Client: The target is the ferric uptake regulator, of the Fur family, from Desulfofundulus.

Target sequence: MEKGTAARIERLKKNGIRLTVQREVILNALLAKSSEHPSAEDLYEEARQKCPGIGRATVYRTLRLFHRLGLVRRLQLMDGSFRYEINGDPHAHFICLGCGRVFELEASPVVELSPSQRQGFQIIGASLKLFGFCPQCCAQGQKVPFFDPPGAQVVAEQGMNKGISGC

Starting minibinder: SRRERLERLGGYLTKAEVVARRANALYPDDPELAARYRRKLAEWLGDQDPDPDDPEAGLIDVEEFSPPLARFDREFAQ

Predicted structure:
Amino acid sequence: MEKGTAARIERLKKNGIRLTVQREVILNALLAKSSEHPSAEDLYEEARQKCPGIGRATVYRTLRLFHRLGLVRRLQLMDGSFRYEINGDPHAHFICLGCGRVFELEASPVVELSPSQRQGFQIIGASLKLFGFCPQCCAQGQKVPFFDPPGAQVVAEQGMNKGISGC
Amino acid sequence: SRRERLERLGGYLTKAEVVARRANALYPDDPELAARYRRKLAEWLGDQDPDPDDPEAGLIDVEEFSPPLARFDREFAQ
């Protein structure tokens, strides 16, 4: 049994969350498929193999609970749907605007806050999202996004589109 | 209660409300088809995990379910 599993179960108990059979099979499905960035439907199909009576609403609600508790991260795709992964070490998510695939990249973002901005805030996490074209789409000559970047409010990449001439 | 506040915010509905509202919206003039839709959607959603310690027990976030519901509707219409 992995040490990370025991710690995650303990976090559930610490927050007063009952570990039902349904929740346990969903957690195990996440542990088995986390590197694939599964959707809620992917996790439902995995969970029902162990718990055939499990409902979709239970799966979606449990994933939302796990997200609220910091056990999982949600990656919103261009169509508004989510992908899930076990919350672990920080890393970047690259969203390909050509094919829609999500890639994990090793990145160590530096977050600088002024002393006054730090005061009174409890920072419990951060994430870095990158947008562009994956190597496969670049090799195919993809130059125009098939997908809009998530949300108009994502503007961290203004300087990068000018510097990405080699695609 | 927290449950009542979530229901008032919109977008958080019970299974029965989701099923009824969608059937009425999609098949307002065909009671037999609406009834079949209700049964199939309720079956598709499945049972919920009743947990009194979960403030969202029994509630469905309609925005979160929008993509799979749209697929369900397309498949049902075929």

Consultant: Every structure and binding effect discussed here is computed rather than measured.

Client: The first trial is E56D. The binder's Glu56, in a loop, lies against the target's Arg61 and forms salt bridges with its Arg64 and Arg68.

Consultant: The replacement is predicted to weaken binding greatly, and no reliable pose emerges. Aspartate keeps the charge but is one carbon shorter, so it may not reach those arginines.

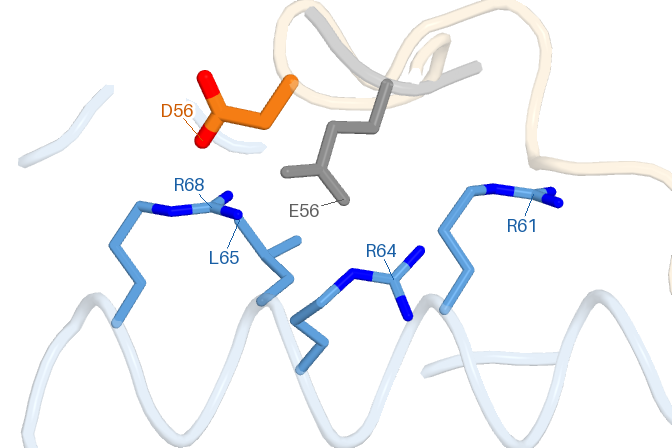
E56D near Arg61, Arg64 and Arg68, with the old side chain gray, the new one orange and target residues blue. These views use one predicted model apiece and draw its polar contacts as dashes; the text counts only contacts that most of the models share.

Client: What about D51M/E64L/P68H? Binder Asp51 pairs with target Arg18 and Arg23. In binder helix 4, Glu64 pairs with target Arg74, and both it and Pro68 rest on target Tyr60.

Consultant: This variant comes out far behind in the prediction, with its placement uncertain. Removing acids that face arginines is a plausible cause, though the three replacements cannot be judged separately.

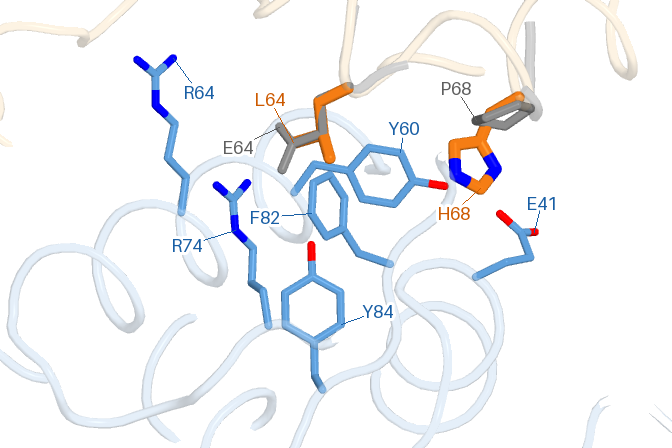
E64L and P68H near target Glu41, Tyr60, Arg64 and Arg74.

Client: Next is D49L/D53E/L59E. Binder Asp49 makes a salt bridge to target Arg23 and hydrogen bonds to target Thr20 and, through backbone, Thr58. Binder Asp53 has no lasting contact, and Leu59 only grazes target Arg61.

Consultant: It is a far poorer predicted binder, without a dependable pose. I suspect the loss of Asp49, since leucine cannot supply its polar side-chain interactions, but the other replacements may contribute.

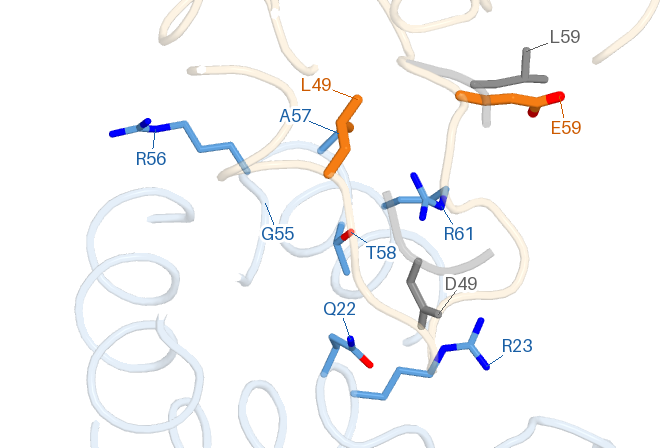
D49L and L59E near target Arg23, Thr58 and Arg61.

Client: And P67Y? The binder's Pro67, in helix 4, just brushes the target's Ser81.

Consultant: Predicted binding is essentially unchanged. The tyrosine lies against target Asp79 and Ser81, while binder Glu64 gains a hydrogen bond to target Tyr84 and binder Pro68 meets target Glu41. There seems to be room for a ring, but the added contacts bring no clear benefit, so the starting design remains the baseline.

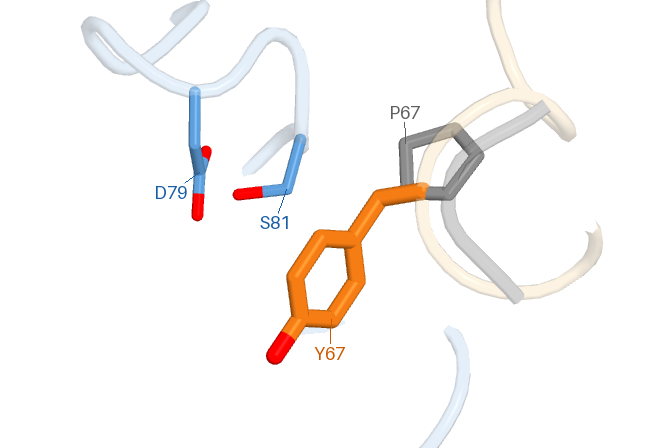
P67Y beside target Asp79 and Ser81.

Client: What does D49Y do? Here only the binder aspartate contacting target Thr20, Arg23 and Thr58 changes.

Consultant: It is expected to reduce affinity sharply, and the complex cannot be modelled with confidence. A bulky, neutral ring probably suits this polar spot poorly compared with a compact acid.

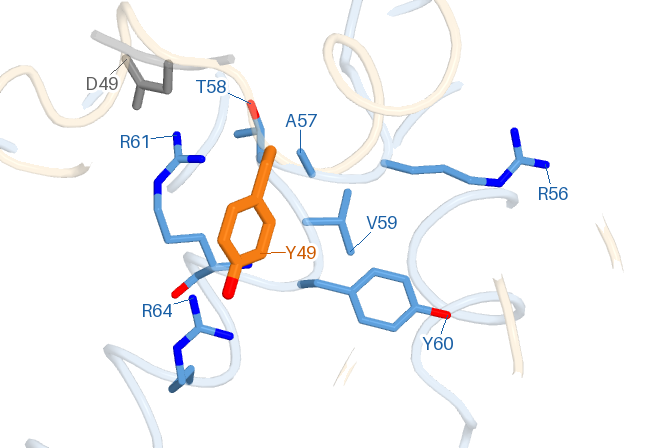
D49Y near target Ala57, Thr58 and Arg61.

Client: Then G46L/D49N/P52L, all in a binder loop. Besides Asp49, it changes Gly46 and Pro52, which lightly touch target Gly55 and Arg18, respectively.

Consultant: The prediction puts it far behind and settles on no clear pose. Asparagine keeps roughly the shape of aspartate without the charge, which every variant tried at position 49 lacks. Replacing glycine and proline could also reshape the loop, so charge is not isolated as the cause.

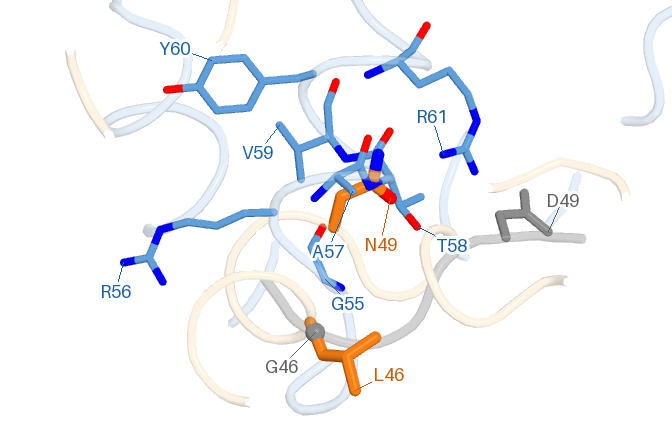
D49N and G46L near target Gly55, Arg56 and Thr58.

Client: How about A57M/F65D/P68L? Binder Ala57 skims target Arg61. Binder Phe65 sits against target Arg56, Ala57 and Tyr60, and binder Pro68 also leans on that tyrosine.

Consultant: This is a poorer predicted binder whose position on the target is unresolved. Exchanging an aromatic ring for a small acid may forfeit useful packing, even with an arginine nearby, although the effect could come from any of the three.

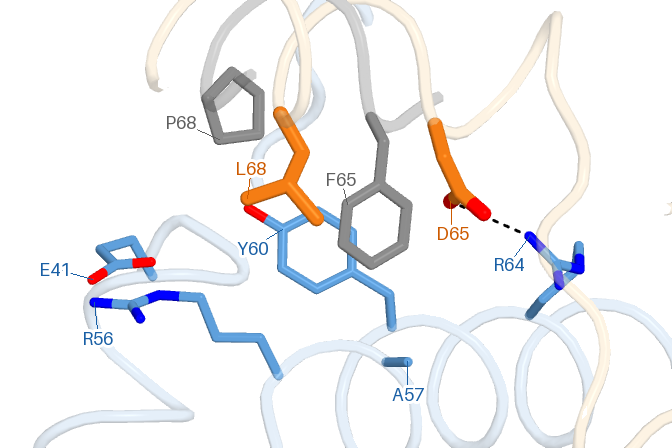
F65D and P68L near target Arg56, Ala57 and Tyr60.

Client: What happens with D61V? The binder's Asp61, in strand 2, makes only glancing contact with the target's Arg64.

Consultant: D61V is predicted to strengthen binding and becomes the baseline. Valine packs against target Arg64, binder Leu59 gains a backbone hydrogen bond to that arginine, and binder Asp54 pairs with target Arg68. Binder Pro68 shifts from target Tyr60 to Glu41, and some packing on target Ala57 and Thr58 is lost. Valine favors strand geometry, so it may steady this segment while covering the arginine's hydrocarbon stem.

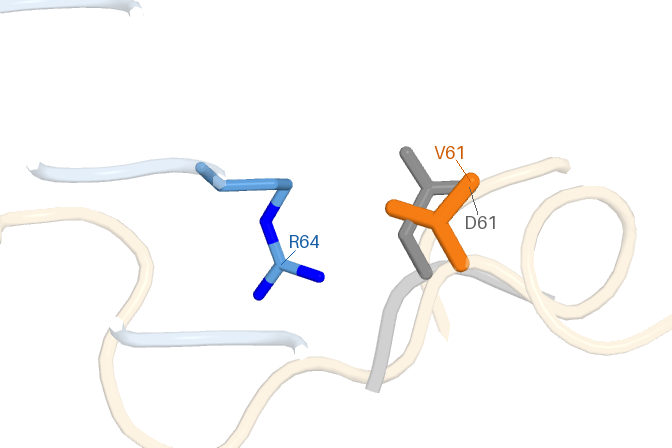
D61V beside target Arg64.

Client: On that baseline, consider Q48N/D54E/P67M. Binder Gln48 is at the fringe of target Arg61, binder Asp54 pairs with target Arg68, and binder Pro67 now rests on target Ser81.

Consultant: A large drop in affinity is expected, and no trustworthy pose is found. The longer acid at position 54 might misalign its salt bridge, but the three effects are entangled.

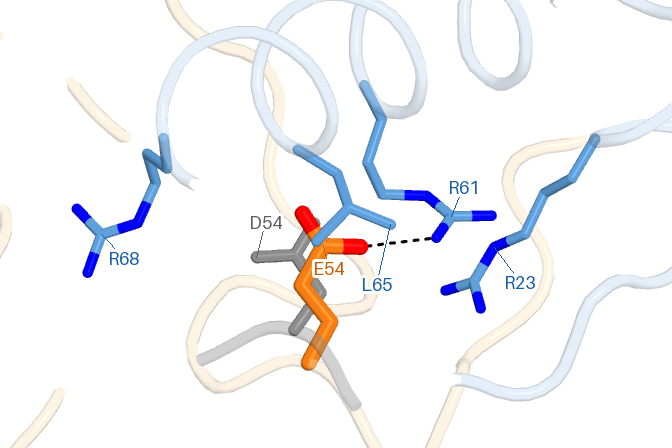
D54E near target Arg23, Arg61 and Arg68.

Client: And D53Y? The binder's Asp53 makes faint contact with target Gly16, Ile17, Arg18 and Arg68.

Consultant: It comes out behind in the prediction. The tyrosine finds no stable partner, binder Asp54 switches from target Arg68 to Arg23, and binder Leu59 loses its backbone hydrogen bond to target Arg64. Asp53 may help indirectly, through its charge or by positioning the loop.

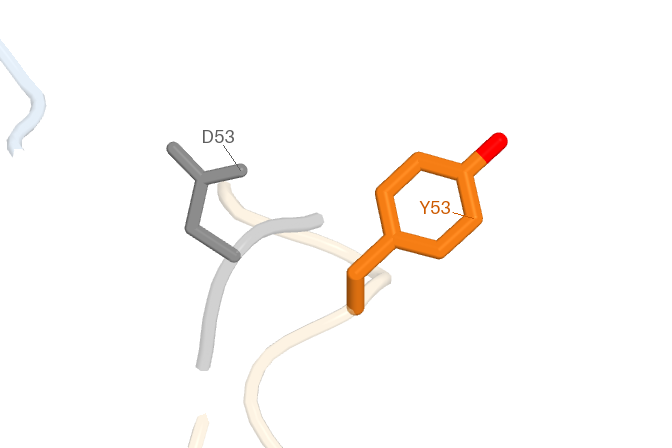
D53Y, with no target residue close enough to be drawn.

Client: Next comes W44F/L45K/P68L. In binder helix 3, Trp44 lies against target Arg56 with a backbone hydrogen bond to it, and Leu45 bonds backbone to backbone with target Arg56 and Ala57. Binder Pro68 contacts target Glu41.

Consultant: Together they are predicted to weaken binding severely, leaving the docking uncertain. A smaller ring and a positive charge beside target Arg56 could both be unfavorable, but no replacement is tested alone.

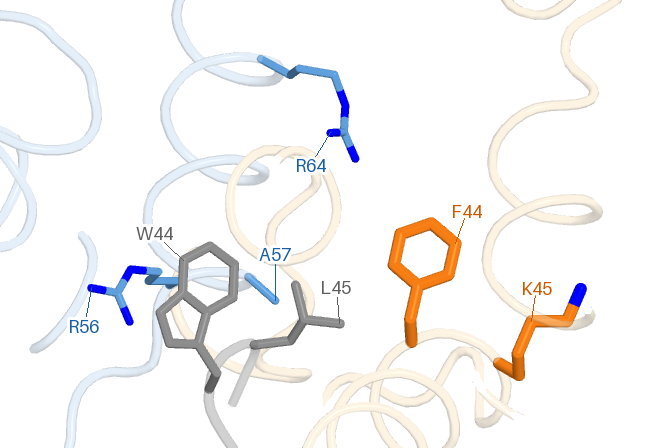
W44F and L45K near target Arg56 and Ala57.

Client: What about E56Q? In the baseline, binder Glu56 forms a salt bridge with target Arg64.

Consultant: The result is a much poorer predicted binder. Glutamine hydrogen bonds to target Arg64 and Arg68, but cannot form a salt bridge, and binder Glu64 loses its packing on target Tyr60. Taken with E56D, this suggests the position needs both glutamate's charge and its length.

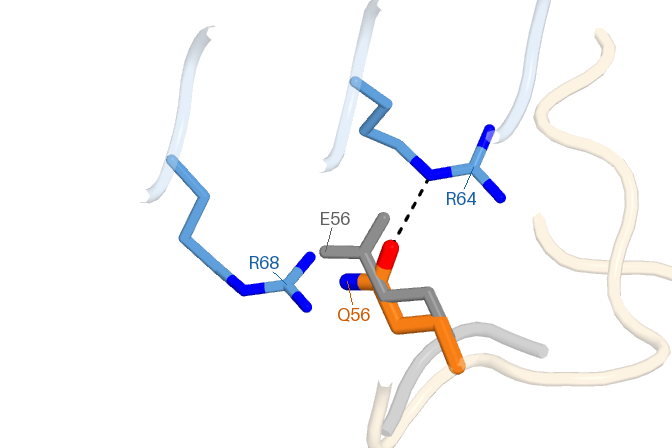
E56Q beside target Arg64 and Arg68.

Client: How does P55W fare? The binder's Pro55 nestles against the target's Arg68.

Consultant: It falls far behind in the prediction, with no convincing bound arrangement. Proline may hold the loop so that the flanking Asp54 and Glu56 face the target's arginines, and tryptophan could loosen or crowd it.

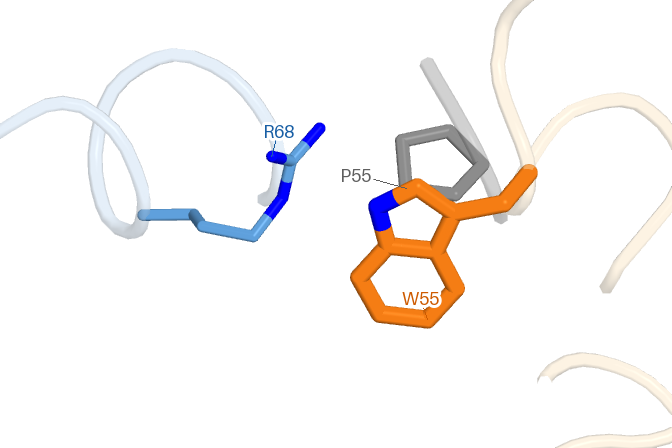
P55W beside target Arg68.

Client: Now L45F/Q48N/F65Y. Binder Leu45 has its backbone bonds to target Arg56 and Ala57, binder Gln48 grazes target Arg61, and binder Phe65 lies on target Arg56 and Tyr60.

Consultant: This combination is expected to enhance affinity and is carried forward as the new baseline. Phe45 keeps the backbone bonds, Asn48 brushes target Thr58, and Tyr65 packs where phenylalanine did. Such similar contacts do not explain the gain, and no single replacement can take the credit.

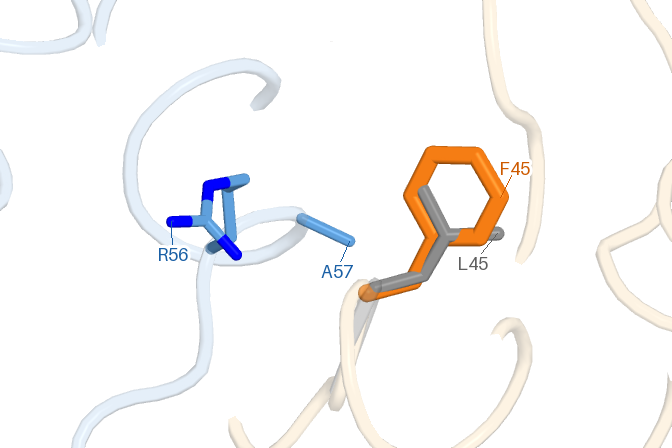
L45F beside target Arg56 and Ala57.

Client: What of D47E? The binder's Asp47, in a loop, only skirts target Gly55, Ala57 and Thr58.

Consultant: Despite the conserved charge, it is predicted to weaken binding substantially. Glutamate still grazes target Gly55 and Thr58, but binder Asp49 and Leu59 lose their backbone hydrogen bonds to target Thr58 and Arg64, and binder Asp54 loses its bridge to target Arg68. The shorter acid may support a loop shape on which those contacts depend.

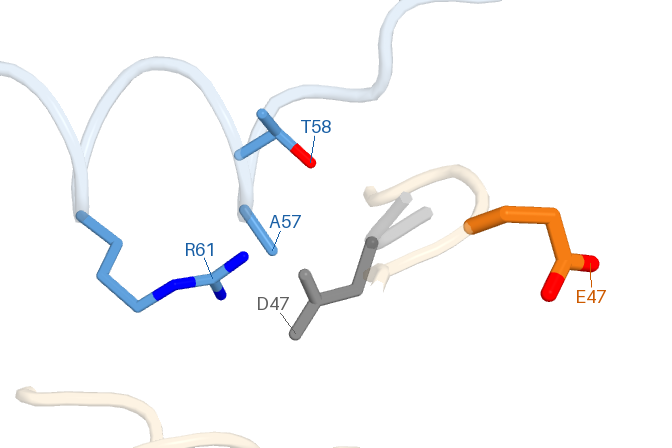
D47E near target Ala57, Thr58 and Arg61.

Client: And I60V? The binder's Ile60, in strand 2, has no persistent target contact in this baseline.

Consultant: The variant is a far poorer predicted binder. Valine likewise makes no lasting contact, and binder Asp47 even gains a hydrogen bond to target Thr58. The contacts do not account for the drop; the missing carbon may matter to the binder's own packing.

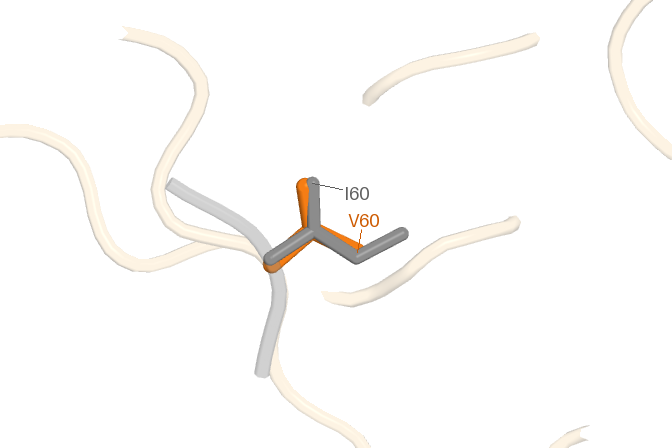
I60V, with no target residue near enough to be shown.

Client: Which design is best overall?

Consultant: The one carrying L45F/Q48N/D61V/F65Y. It is a far better predicted binder than the start, and its interface is modelled with confidence.

Final sequence: SRRERLERLGGYLTKAEVVARRANALYPDDPELAARYRRKLAEWFGDNDPDPDDPEAGLIVVEEYSPPLARFDREFAQ

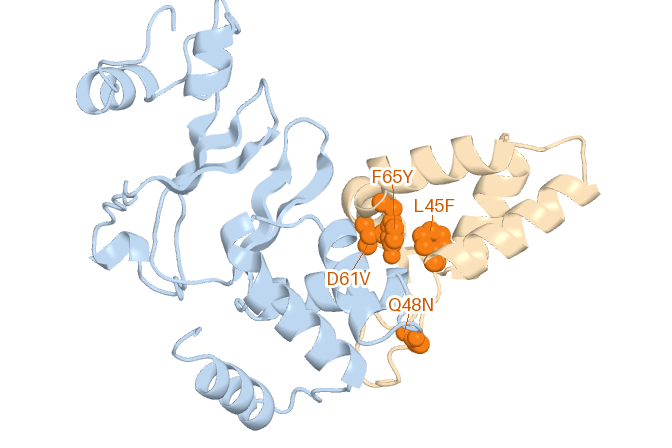
The final complex, with the target pale blue, the binder pale orange and side chains that differ from the start as orange spheres.

Client: So what does this target want from a binder?

Consultant: The predictions favor an acidic loop facing its arginines. Binder Asp51 pairs with target Arg23, Asp54 with target Arg61 and Arg68, and Glu56 with target Arg64 and Arg68, while Asp49 makes a backbone hydrogen bond to target Thr58. Beyond the loop, binder Glu64 bridges to target Arg64 and Arg74.

They also favor nonpolar and aromatic support. Binder Val61 packs on target Arg64, which also takes a backbone hydrogen bond from binder Leu59. Binder Trp44 and Tyr65 lie against target Arg56, with Tyr65 also on target Tyr60, and binder Phe45 bonds through its backbone to target Arg56 and Ala57.

The predictions argue against neutralizing or shortening binder Glu56, lengthening Asp47, trimming Ile60, or putting bulky rings at positions 49, 53 and 55. Even conservative replacements at residues with little target contact can be costly in the model.